Our target is bacterial adenylate kinase, the enzyme that converts ATP and AMP into ADP. The site spans helices, short strands and loops, mixing hydrophobic patches with charged residues, many of them arginines.

Here is the target's sequence: MSVSRYSIVLLGAVGVGKGTQAKKLVDALKVPQISTGDILRAEVQAQTELGKQVQEIMGRGELVADDLLIELVRSRLKKPDTARGAIYDGFPRTVPQADALEHLLAEEGLPTPLVISIEVPDEEIVGRLASRRVCLNCGATFNLTTDESAILSHKCPDGKPAMIVQRDDDKPETVHKRLQVYREKTAPLLDYYKRKRALKTVSGVGTANEVFARVLIELDGSVE

We start from a 63-residue minibinder with two helices: QMSLEEKRRLFQEVYNRLLDHFFERYEELLDAGGGDPESLKKFRKFYRRYKRLLKKRYEEIFR

Structure prediction before any mutation:
């Protein structure tokens, strides 16, 4: 009968748990997640002409241009699984990208975005990233405070010994700088969505389920 | 010991995990202001490391 449609943008600095909330929303609302990283990864994995172009761009030490990312999102929105909308993670990041998304959604008859900014105090983010570890051999990630047994038992897929390290950019001084850059880069985007009365702020403190409950409250309050 | 098909499956799993890790880092680099010369230099270095690791794992699996 009637079909709910969703255009939900998740914003949040590194360490707020944005990806976990995106996955929970996908599961609850049965709409896909759209991230430019996932789209690019899929093209590279499938070795499409675009995936080959992306690998060449990255091999030159360049980043994929915004115009290409916008067209990737446009192409993604033509797939049948996005007919009821999507959860946007990692896009938009800039006001021009947000304007582009507005036009793409209108073209597809999808609602304007509800934007949920997940916020965690800086000191807590610093602590979360200080506990993050990554295996250099396979890329698996861990949290020292919650995943101790998983770290100790970790075996890389090909049987190689784990090489569990802290990333250099997870060190406290670097994390503070990353957070400052994030806030400076994101401020215009937050203002853009605030002016459109589309922005909701949610605390990312607590368990993943507690944060998700807050996200759902904002979703219910915004359905009109 | 492993069949060719088992080796292909293992490599696909390794490839997918490394690719996930690579694009997670790409997204974080963009969030950290990713268009400046120092960030691009770090990204190129990371990309080269990723490519070398992937090649090394391929050779080890199909040895």

Every structure and outcome here is computed, and none has been confirmed by experiment. Each mutant is built from and compared with the best design so far, which we call the baseline.

We begin with p.Leu30Gln, on the binder's first helix, which is predicted to be beneficial and becomes the baseline. Both side chains lie against target Leu63 and Arg93. Glutamine may suit this partly charged spot better, although contacts also shift elsewhere, with binder Arg25 gaining a salt bridge to target Asp168.

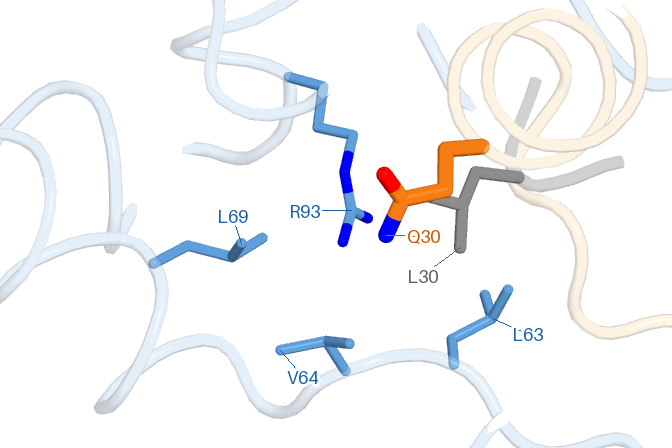
In p.Leu30Gln, the old side chain is gray, the new one orange, and target Leu63, Val64, Leu69 and Arg93 blue. These views use one predicted model apiece and draw its polar contacts as dashes; the text goes by what most predictions agree on, which may be fewer bonds.

Next, p.His21Phe is predicted to be neutral, so histidine stays. Phenylalanine keeps the contacts with target Val134 and Gly139 and adds Leu136, to no evident advantage.

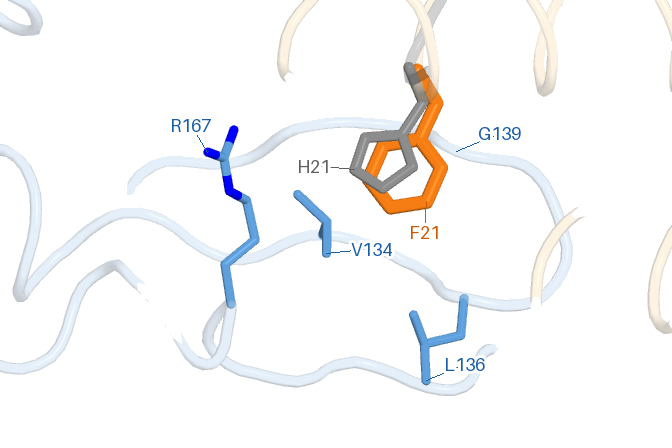
Here p.His21Phe appears with target Val134, Leu136 and Gly139.

The substitution p.Asp31Glu makes little difference in silico and is set aside. Either acid pairs with target Lys18. The longer one reaches target Gly90 and Arg93 but also approaches Asp89, where repulsion may cancel the gain.

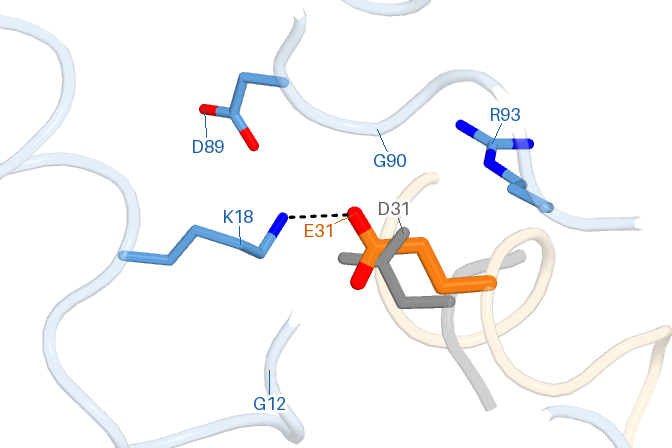
Target Lys18, Asp89, Gly90 and Arg93 surround p.Asp31Glu.

The mutant p.Arg25Lys/p.Tyr26Ala/p.Gly33Lys is expected to reduce affinity sharply. In the baseline, binder Arg25 pairs with target Asp168 and Asp169, while binder Tyr26 rests on target Met58 and Leu63 and hydrogen-bonds to the Val64 backbone. The binder's loop residue Gly33 only grazes target Lys185. The mutant cannot be placed reliably on the target, so losing the aromatic ring is just one possible cause.

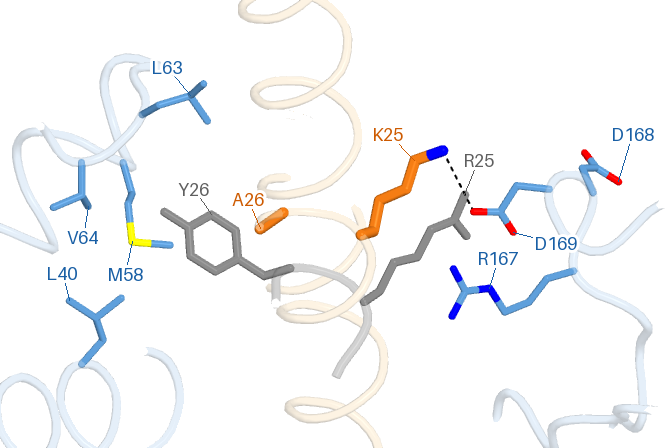
This view shows p.Arg25Lys/p.Tyr26Ala with target Met58, Leu63, Val64, Asp168 and Asp169.

Now take p.Arg17Val, which underperforms in silico. Arginine lies against target Pro157, whereas valine meets Cys138, and binder Arg25 loses its bridge to target Asp168. Perhaps the short, branched side chain seats the helix less well.

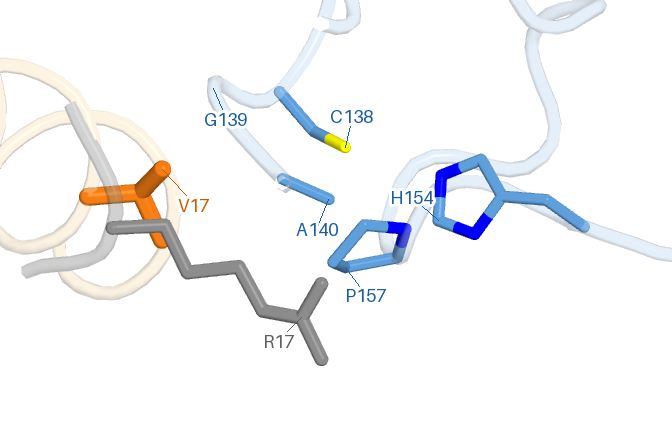
Target Cys138 and Pro157 accompany p.Arg17Val.

With p.Glu28Asn, affinity is expected to be greatly enhanced, and we have a new baseline. Glutamate forms salt bridges with target Arg132, Arg167 and Arg178, but sits close to Asp169. Asparagine instead hydrogen-bonds to target Asp169 and Arg178, while binder Glu24 picks up target Arg167. A neutral amide can both donate and accept hydrogen bonds, so it plausibly serves these oppositely charged neighbors without the repulsion.

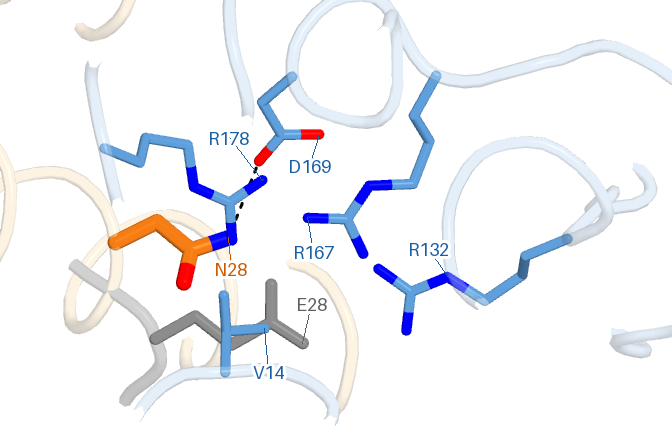
We see p.Glu28Asn among target Arg132, Arg167, Asp169 and Arg178.

The combination p.Asn16Ala/p.Phe23Val/p.Arg57Ser is predicted to be deleterious. Alanine gives up a hydrogen bond to target Gln45. Phenylalanine spans target Leu40, Arg41, Val44 and Met58, while valine reaches only Gly37 and Arg41. On the second helix, serine loses arginine's bonds to target Asp158 and the Asn137 backbone. Any of these losses could matter.

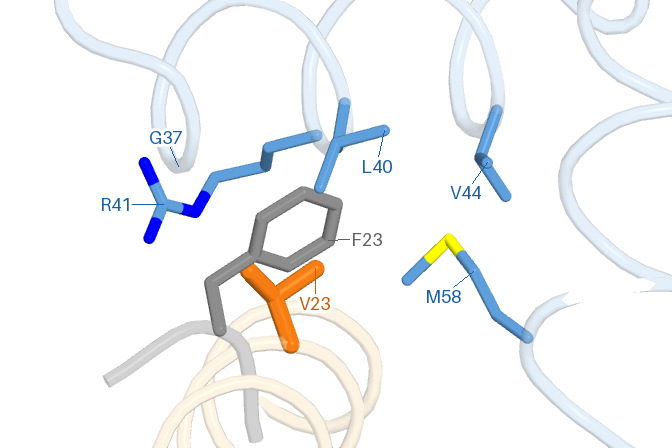
Shown here is p.Phe23Val with target Leu40, Arg41, Val44 and Met58.

For p.Leu18Gln, the prediction is neutral and the baseline stands. Both side chains merely brush the target around Leu136 and Gly139, which may explain the tolerance.

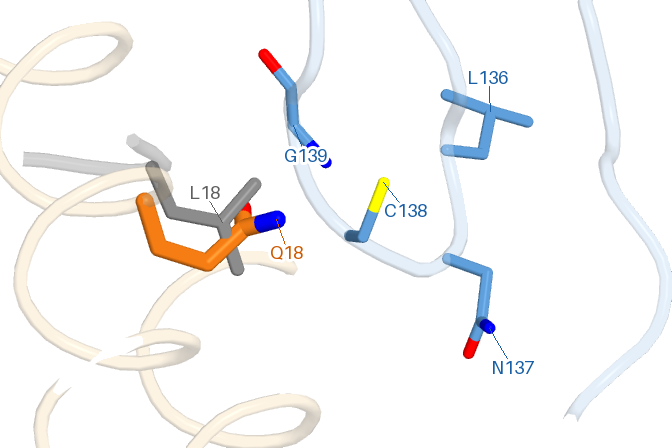
Target residues Leu136 through Gly139 are drawn beside p.Leu18Gln.

The mutant p.Asn16Glu/p.Glu24Asp/p.Gln30Ala is expected to hurt badly. Binder position 16 loses its hydrogen bonds to target Arg41 and Gln45, and alanine scarcely reaches target Leu63, where glutamine rested. The new aspartate preserves the bridges to target Arg132 and Arg167, making its companions the likelier causes.

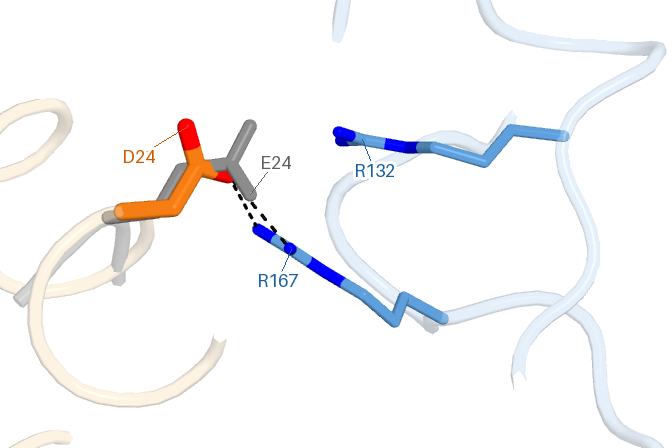
The p.Glu24Asp substitution appears with target Arg132 and Arg167.

Then comes p.Glu13Leu/p.Leu18Gln/p.Leu40Arg, which outperforms the baseline in silico and replaces it. Binder Leu13 settles against target Pro157, which glutamate hardly reached. Binder position 18 stays peripheral, and position 40 loosens its contact with target Gly61. The nonpolar contact on proline may help, as may a bridge from binder Asp31 to target Arg93, but we cannot credit any one substitution.

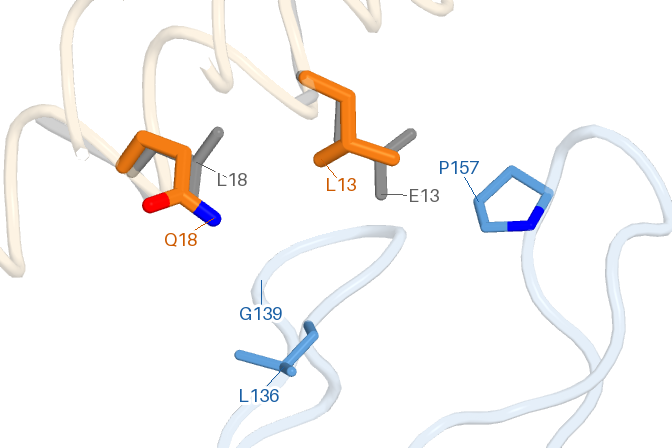
Here are p.Glu13Leu/p.Leu18Gln with target Leu136, Gly139 and Pro157.

We turn to p.His21Gln, predicted to be neutral and not kept. Contact with target Val134 persists, and a hydrogen bond to the Gly139 backbone gives way to one with Arg167, apparently an even trade.

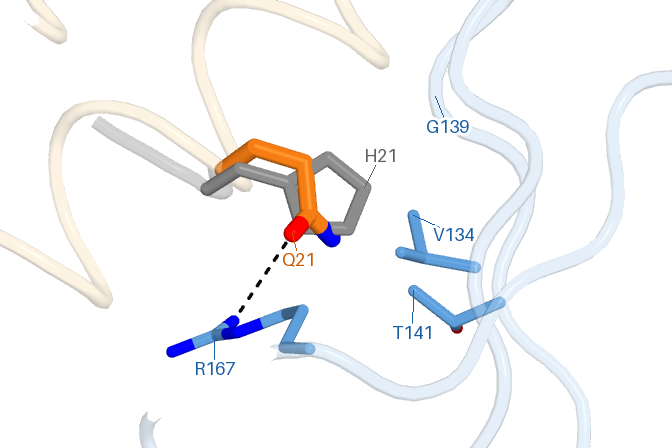
Target Val134, Gly139 and Arg167 frame p.His21Gln.

In the binder's loop, p.Gly33Glu is expected to hurt. Glycine only skims target Leu63 and Lys185, and glutamate finds no lasting partner. These contacts explain little, though the turn may need glycine's flexibility, and binder Tyr26 does lose touch with target Leu63.

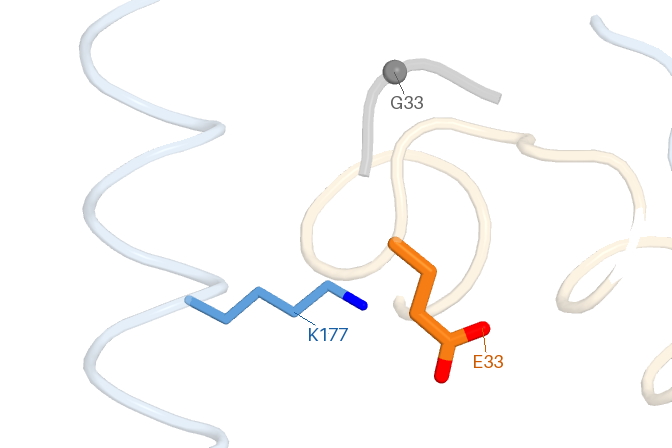
For p.Gly33Glu, the old binder is overlaid on the new pose, with target Lys177 drawn.

The mutant p.Gly35Glu/p.Phe43Leu/p.Leu54Ile underperforms by a wide margin in silico. Binder position 43 still meets target Gly61, position 54 still has no stable contact, and the new glutamate just grazes target Leu63. Binder Tyr26 loses its hold on target Glu62, which could reflect altered loop shape or helix packing, but the cause is unresolved.

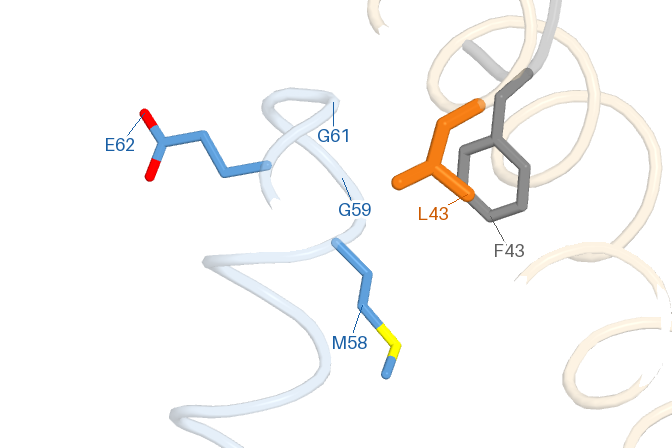
This close-up shows p.Phe43Leu with target Met58, Gly61 and Glu62.

With p.His21Tyr/p.Phe22Leu/p.Arg25Gly, little change in affinity is expected, and the baseline holds. Tyrosine keeps contact with target Val134, and leucine with target Met58. Glycine forfeits the salt bridges to target Asp168 and Asp169, so either they contribute little, perhaps because arginine also sits near target Arg167, or new packing compensates.

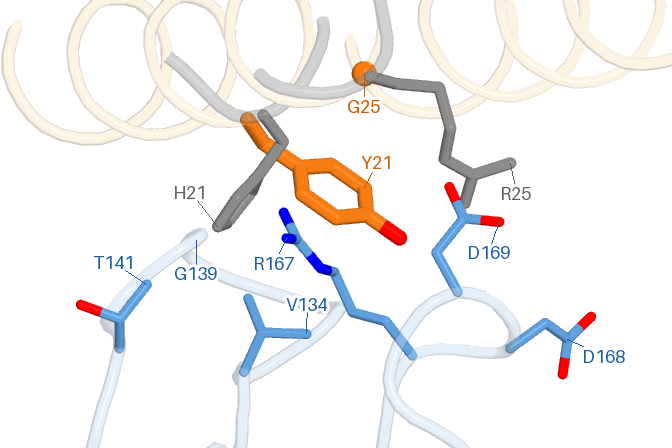
Target Val134, Arg167, Asp168 and Asp169 appear with p.His21Tyr/p.Arg25Gly.

On its own, p.Glu24Asp is predicted to be neutral and is not carried forward. The shorter acid still bridges target Arg132 and Arg167, suggesting that its earlier companions did the damage.

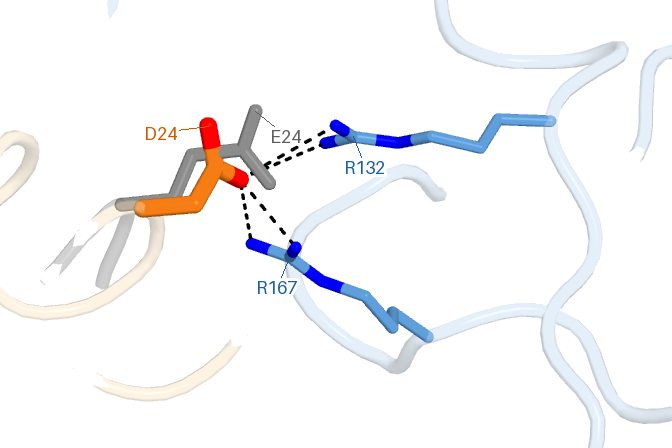
The lone p.Glu24Asp substitution is shown beside target Arg132 and Arg167.

The substitution p.Leu19Asn is expected to reduce affinity. Leucine lies along target Arg41 and Gln45, while asparagine hardly reaches Arg41, and binder Asn16 and Asn28 lose hydrogen bonds to the target. Nonpolar bulk here probably steadies the helix.

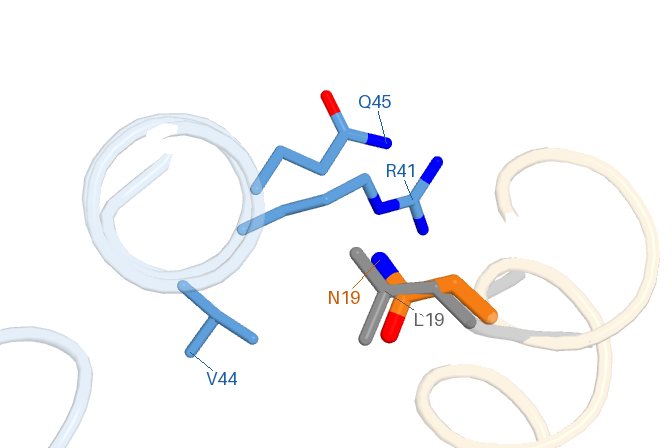
We see p.Leu19Asn beside target Arg41, Val44 and Gln45.

The mutant p.Arg25Ser/p.Asn28Asp/p.Gln30Met is predicted to be strongly deleterious. Serine drops the bridges to target Asp168 and Asp169, while methionine keeps glutamine's partners. Aspartate pairs with target Arg178 but puts negative charge back beside Asp169. That fits the repulsion we inferred earlier, without isolating it.

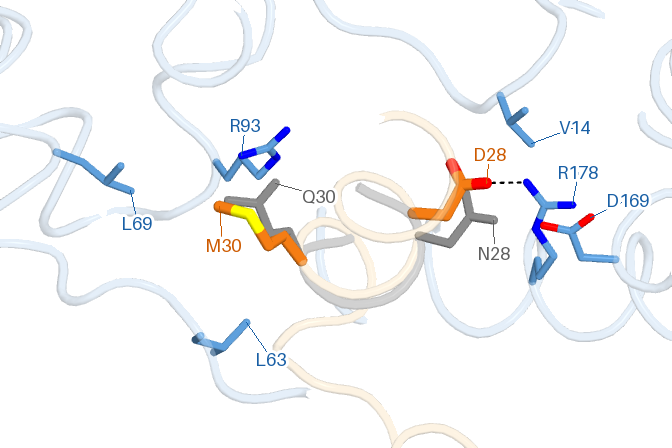
Here p.Asn28Asp/p.Gln30Met appears with target Leu63, Arg93, Asp169 and Arg178.

The best design overall carries p.Glu13Leu/p.Leu18Gln/p.Glu28Asn/p.Leu30Gln/p.Leu40Arg and far outperforms the start in silico, with a confidently modelled interface. Its sequence is: QMSLEEKRRLFQLVYNRQLDHFFERYENLQDAGGGDPESRKKFRKFYRRYKRLLKKRYEEIFR

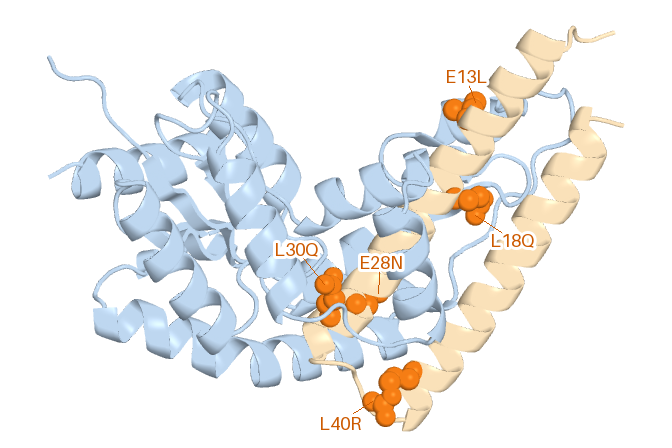
The final complex shows the target in pale blue, the binder in pale orange, and side chains changed from the start as orange spheres.

So what does this target want? The predictions favor an interface carried mainly by the binder's first helix, with neutral amides at position 28, between target Asp169 and Arg178, and position 30, against target Leu63 and Arg93. They favor keeping binder Leu19, Arg17 and the loop's Gly33. Binder Phe23 and Tyr26 around target Met58, and the hydrogen-bonding binder residues Asn16 and Arg57, also look worth keeping, though that evidence comes only from combined substitutions.

Either acid serves at binder positions 24 and 31, and positions 18 and 21 tolerate variety. The predictions argue against an acid at 28, a small polar residue at 19, valine at 17 and glutamate at 33. Even on this arginine-rich surface, they suggest checking for a nearby target acid before adding a negative charge.